# Mutational analysis of a nanobody designed against a PqqA binding protein

The nanobody covered an exposed β-strand, its flanking loops and a neighboring helical face on the PqqA binding protein from Pseudomonadota. All structures and outcomes here were computed rather than measured, and experiments might show otherwise.

Target sequence: MSAITRESVPALVPMFRFQWEAAQECHVLLYPEGMVRLSSSAGEILKRVDGDRSVADIVADLKAAFPGADLEQDVLNFLDQARANGWIRA

Starting nanobody: EVQLVESGGGLVQPGRSLTLSCAASGSISGYDIIGWYRQAPGKQRELVAAINIFFEILADSVKGRFTISRDNAKNSIYLQMNSLRPEDTALYYCARYDYRRGEYDYWGQGTQVTVSS

Backbone model:
């Protein structure tokens, strides 16, 4: 299986629900068999996963929102792992 | 080479708490996914919780009762188990998940948790 690239266009797999969870003070992914609590950076990445934006677009948006942050490696690694976990397709 | 050693199991009464430790020998990256699994007699091994720098995964059966955490200084991963129930009785394992191969590549020996009166 090849790695996610800057040209990949990720989308959330429909069984997962992405939302803010006030009691947990973090974003979560909900599914029938469990829950994923997300770091703030992972939450910001998943906010931008919509089936329309490429990874390059997501990185650009994140850099604009968080100036000075070096996020590209984290974005690529997180999305690879999310795909391997079956949370997204790309 | 990484080895994982579980500890902290024991016999406890229902409703009590227990902390499991998974100590790693060798380097663990923040990207590495370390998971806690459990296997009760006659049942399949099931995921309890997993963690890396991006996320914590919790099985539905333990959410709200168990938490997972990582201490980089001690090179250790912890499973805090609160409000224990008899159905939590199992052998608990920690393992590193290699997401590129789709398999676990370092299993510990396991630590027994028994919840009974």
């Amino acid at each position: 299986m090849s790695a996610i690239t800057r040209e990949s266009v990720p989308a959330l797999v429909p069984m997962f629900r992405f939302q803010w969870e006030a009691a947990q003070e973090c974003h979560v992914l909900l599914y029938p068999e469990g829950m994923v609590r997300l770091s703030s950076s992972a939450g910001e990445i998943l906010k931008r996963v919509d089936g329309d934006r490429s990874v390059a677009d997501i990185v650009a948006d994140l850099k604009a929102a968080f100036p000075g942050a070096d996020l590209e490696q984290d974005v690529l690694n997180f999305l690879d792992q999310a795909r391997a976990n079956g949370w997204i397709r790309a | 080479e990484v080895q994982l050693v579980e500890s902290g199991g024991g016999l406890v009464q229902p409703g009590r708490s227990l902390t499991l430790s998974c100590a790693a020998s060798g380097s663990i990256s923040g990207y590495d996914i370390i998971g806690w699994y459990r296997q009760a007699p006659g049942k399949q091994r099931e995921l309890v919780a997993a963690i890396n720098i991006f996320f914590e995964i919790l099985a539905d059966s333990v959410k709200g009762r168990f938490t997972i955490s990582r201490d980089n200084a001690k090179n250790s991963i912890y499973l805090q188990m609160n409000s224990l129930r008899p159905e939590d009785t199992a052998l608990y394992y920690c393992a590193r998940y290699d997401y590129r191969r789709g398999e676990y590549d370092y299993w510990g020996q396991g630590t027994q948790v028994t919840v009974s009166s």

Residues are numbered sequentially along each chain, not by an antibody scheme. In the starting model, CDR2 and the framework after it formed backbone hydrogen bonds with target Glu33, Met35, Arg37 and Ser39, while all three CDRs reached the helical face. Each design mutated the best nanobody so far, called the parent, which was retained unless stated otherwise.

## 1. E56W

Glu56 in CDR2 lay against target Arg37, forming a salt bridge and a backbone hydrogen bond with it. Tryptophan was predicted to weaken binding greatly. The variant could not be placed reliably on the target, plausibly because a bulky neutral ring had replaced the charge that complemented the arginine.

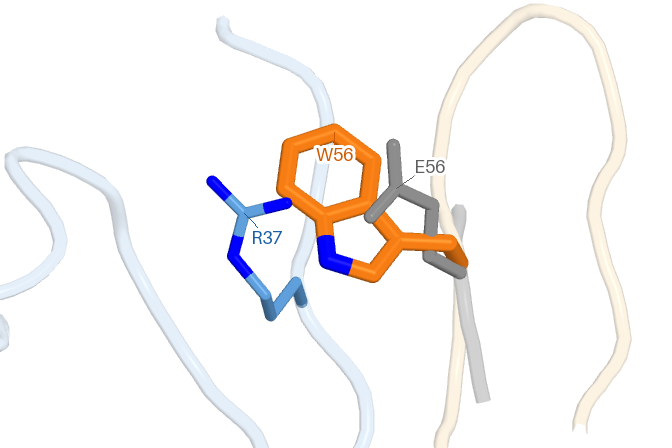
E56W is overlaid on the parent's pose, with the old side chain in gray, the new one in orange and target Arg37 in blue. Throughout, dashed lines are the polar contacts of just the one model drawn; some don't hold up in repeat predictions, and the text doesn't count them.

## 2. G102A

Gly102 in CDR3 had no persistent contact with the target. The alanine design scored above the parent and replaced it. Ala102 made no lasting contact either, so contacts did not explain the gain, although alanine may have restricted the loop's flexibility.

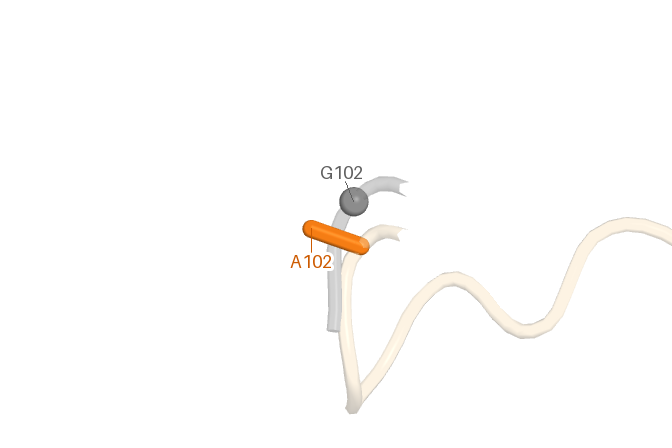
G102A is shown with no target residue near enough to draw.

## 3. F54H

Phe54 in CDR2 rested against target Asp74, Asn77 and Phe78, while its backbone hydrogen-bonded to target Ser39. The calculation strongly disfavored histidine and gave no dependable binding geometry. The smaller, more polar ring probably suited this partly hydrophobic site poorly.

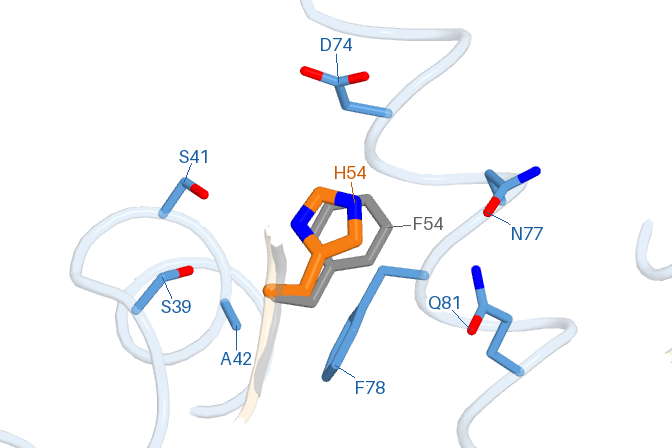
F54H is overlaid on the parent's pose near target Ser39, Asp74, Asn77 and Phe78.

## 4. L58V+Y99F+R100D

Leu58 in CDR2 paired its backbone with target Met35. In CDR3, Tyr99 hydrogen-bonded to target Asn77 and lay against target Asp80, Gln81 and Ala84, while Arg100 grazed target Asn77 and Asp80. Together, the mutations were predicted to destabilize the complex severely.

No well-defined interface emerged. Possible causes included the lost tyrosine hydroxyl, a new negative charge near target Asp80 and the shorter side chain at binder position 58, but these could not be separated.

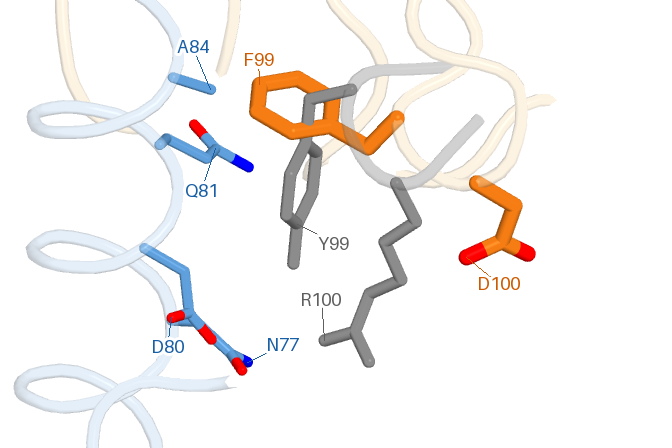
Y99F+R100D is shown with target Asn77, Asp80, Gln81 and Ala84.

## 5. L58F+D98N+R101T

Leu58 held target Met35 through its backbone, whereas Asp98 and Arg101 in CDR3 had no regular partner on the target. This combination was predicted to strengthen binding, and all three mutations were carried forward.

Phe58 kept the backbone bond and added packing against target Met35 and Arg37, while Asn98 and Thr101 gained no stable contacts. A broad ring can lie across such long side chains, making Phe58 a plausible contributor, though its effect was not isolated.

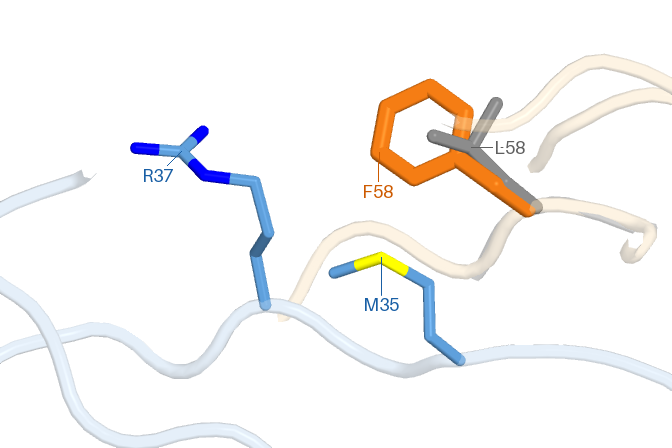
L58F is shown beside target Met35 and Arg37.

## 6. Y31S+D32N+F58L

Tyr31 in CDR1 hydrogen-bonded to target Asp74 and Asn77, leaned on the latter, and reached target Gln81 through its backbone. Neighboring Asp32 had no consistent contact, and Phe58 covered target Met35 and Arg37. The design scored far below the parent, and its placement was uncertain. Earlier designs had docked with Leu58, which suggested that the CDR1 changes contributed, perhaps by removing the tyrosine's reach.

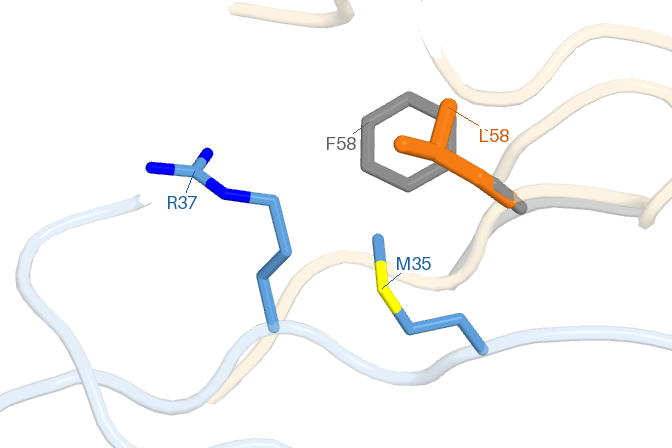
F58L is shown with target Met35 and Arg37.

## 7. E56W

In the current parent, Glu56 still formed its salt bridge with target Arg37. Tryptophan was predicted to diminish binding, though less sharply than in design 1. Trp56 retained the backbone bond and packing with the arginine, leaving the missing charge pair as the likely cost.

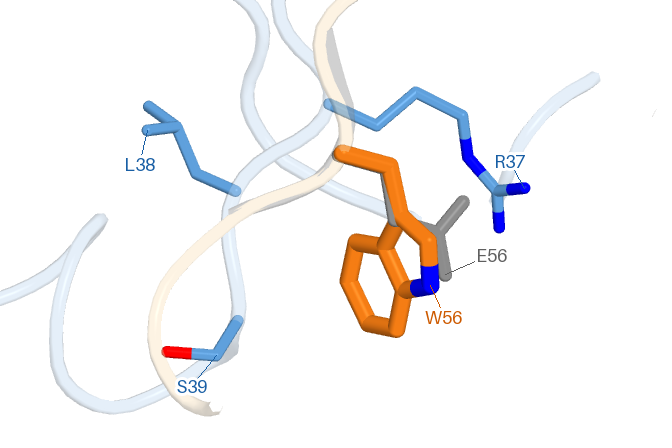
E56W is shown near target Arg37, Leu38 and Ser39.

## 8. Y99N

Tyr99 in CDR3 now rested against target Gln81. Asparagine probably scored below the parent, although the difference was uncertain. Asn99 kept no regular contact with the target, perhaps because it was too short to reach the helix.

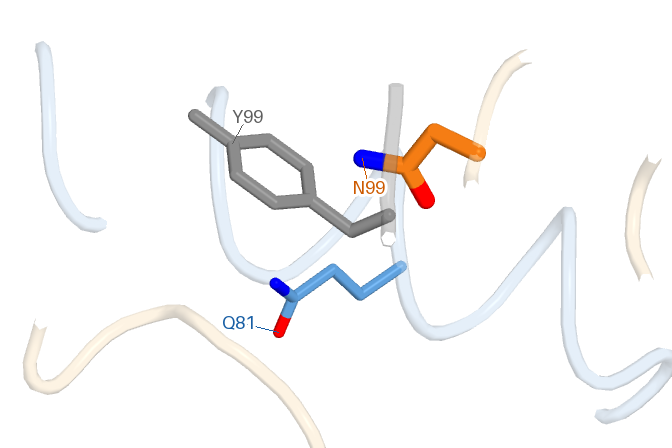
Y99N is shown with target Gln81.

## 9. E56K

This mutation reversed the charge of Glu56, the salt-bridge partner of target Arg37. A large loss of binding was predicted, and the variant had no reliable docked arrangement. Repulsion between lysine and arginine presumably compounded the loss of the salt bridge.

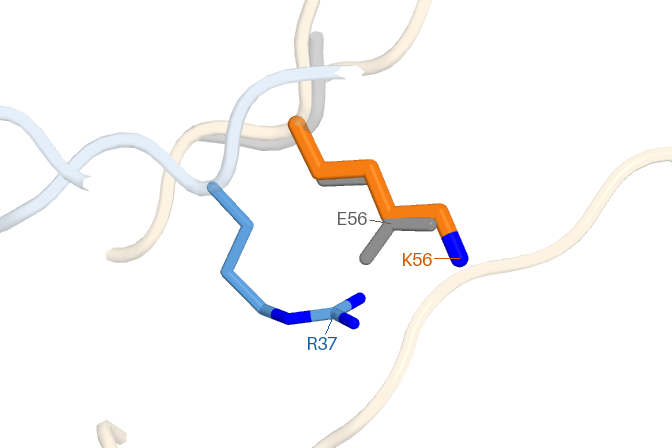
E56K is overlaid on the parent's pose beside target Arg37.

## 10. F55I

Phe55 in CDR2 sat in a hydrophobic patch formed by target Val36, Phe78 and Trp87. Isoleucine was heavily disfavored by the calculation, which left the interface unresolved. Hydrophobicity alone appeared insufficient, as the branched side chain lacks the reach and flat face of a phenyl ring.

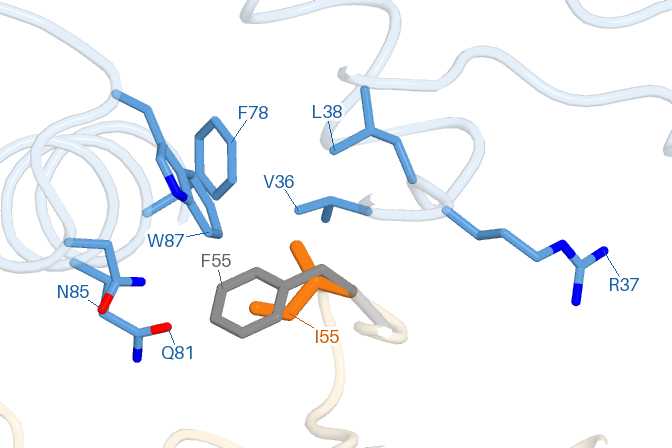
F55I is shown among target residues including Val36, Phe78, Gln81 and Trp87.

## 11. E56G

Glycine removed the side chain with which Glu56 engaged target Arg37. The mutation was predicted to destabilize the complex greatly. The backbone bond survived, but the salt bridge and packing disappeared, as did the contact between binder Tyr99 and target Gln81. Backbone pairing alone seemed inadequate, and glycine may also have loosened the strand.

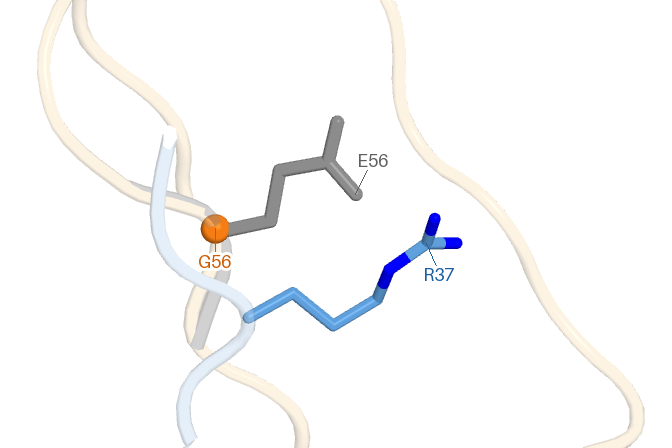
E56G is shown beside target Arg37.

## 12. F54N

Phe54 bridged target Ser39 and the helical residues Asp74, Asn77 and Phe78. With asparagine there, the design scored far below the parent and could not be positioned with confidence. A small polar amide probably could not reproduce the ring's packing against the helix.

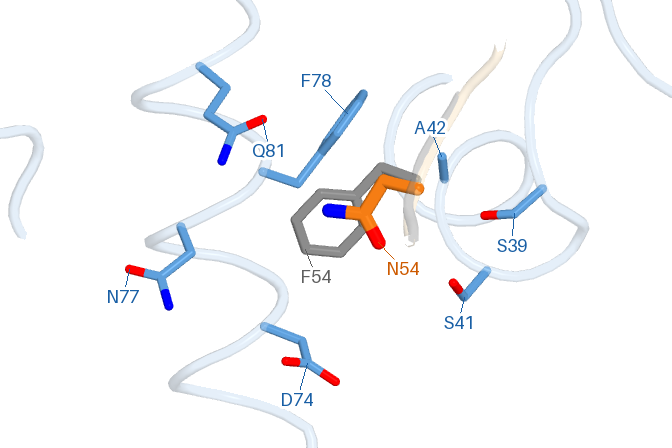
F54N is overlaid on the parent's pose near target Ser39, Asp74, Asn77 and Phe78.

## 13. Y97G

Tyr97, near the start of CDR3, made no sustained contact with the target. Glycine was predicted to boost binding, and this design became the parent. Gly97 also lacked a target partner, so the contacts offered no explanation. Removing the bulky ring may have let the loop settle differently.

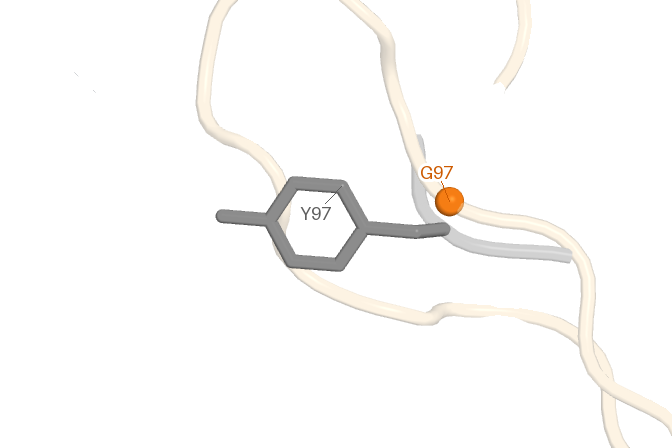
Y97G is shown with no target residue within drawing range.

## 14. F54D

Aspartate replaced Phe54, whose ring still lay against target Asp74, Asn77 and Phe78. The calculation strongly disfavored the change and produced no convincing complex. Like histidine and asparagine, aspartate probably sacrificed nonpolar packing, and it may also have repelled target Asp74.

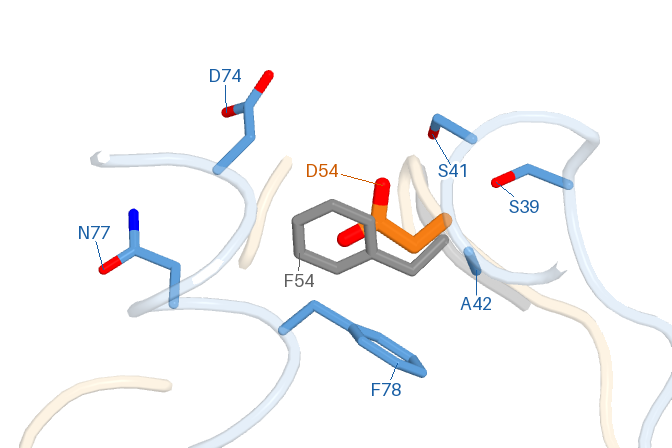
F54D is overlaid on the parent's pose with target Ser39, Asp74, Asn77 and Phe78.

## 15. I33L

Ile33 in CDR1 touched target Gln81. Leucine left predicted binding essentially unchanged and was not adopted. Leu33 only brushed target Asn85, while binder Phe55 gained contact with target Leu38. These small shifts may have offset each other.

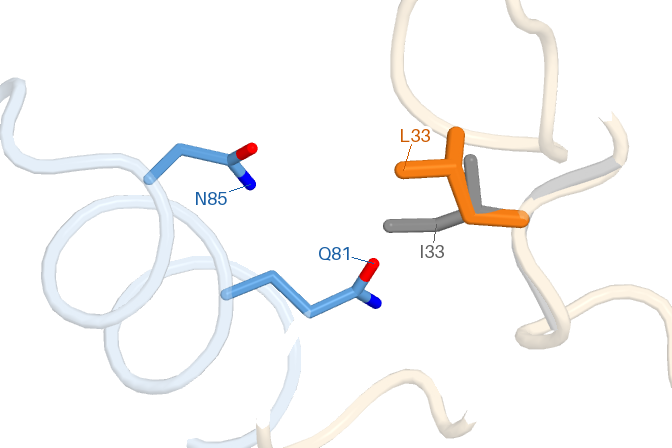
I33L is shown with target Gln81 and Asn85.

## 16. F55N+I57L+T101I

In CDR2, Phe55 contacted target Val36, Phe78, Gln81 and Trp87, and Ile57 shared the valine and tryptophan. Thr101 in CDR3 lightly touched target Ala84. The mutations were predicted to weaken binding severely, and no trustworthy interface was obtained. Placing polar asparagine in the hydrophobic patch was a likely cause, given the sensitivity seen with F55I, but the other mutations could have contributed.

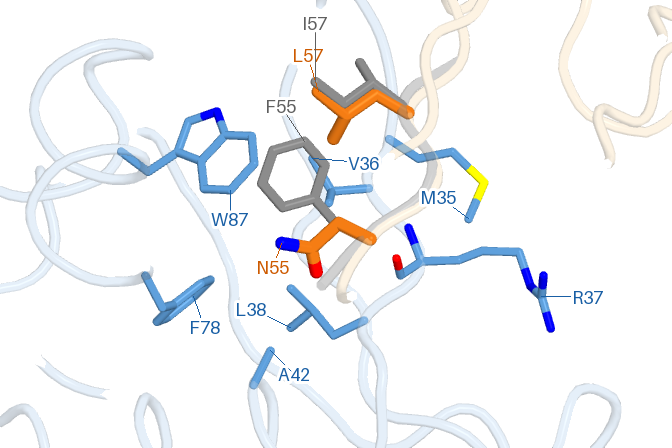
F55N+I57L is overlaid on the parent's pose near target Val36, Leu38, Phe78 and Trp87.

## Final design and interface preferences

Design 13 was the best overall. It carried L58F+Y97G+D98N+R101T+G102A and scored far above the starting nanobody, with a confidently predicted interface.

Final sequence: EVQLVESGGGLVQPGRSLTLSCAASGSISGYDIIGWYRQAPGKQRELVAAINIFFEIFADSVKGRFTISRDNAKNSIYLQMNSLRPEDTALYYCARGNYRTAEYDYWGQGTQVTVSS

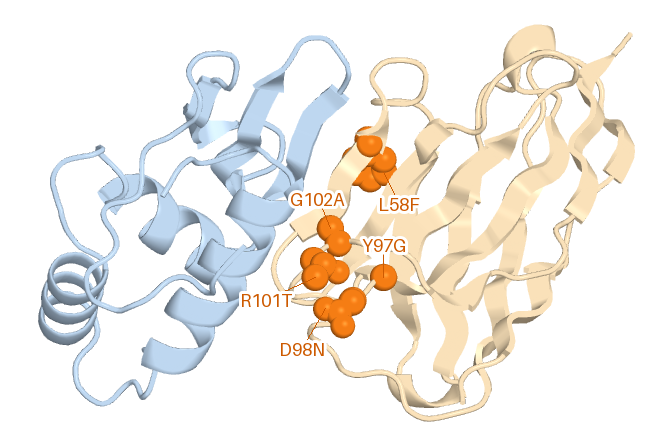
The final complex is shown with the target in pale blue, the nanobody in pale orange and the side chains that differ from the start as orange spheres.

The predictions favored a binder whose backbone at positions 54, 56, 58 and 60 paired with target Ser39, Arg37, Met35 and Glu33, respectively. Along this segment, they preferred phenylalanine at 54 against the helix, phenylalanine at 55 in the patch of target Val36, Phe78 and Trp87, and negatively charged glutamate at 56 opposite target Arg37. Binder Ile57 and Phe58 extended the nonpolar packing, although neither position was tested alone.

Around this core, binder Tyr31 and Asn52 hydrogen-bonded to target Asp74 and Gln81, respectively. Tyrosine was probably preferable to asparagine at binder position 99, and position 33 accepted isoleucine or leucine. Gains also came from Gly97 and Ala102 in CDR3, outside the direct contacts. The calculations argued against polar or charged replacements for binder Phe54, loss of the ring at 55, and removal or reversal of the negative charge at 56.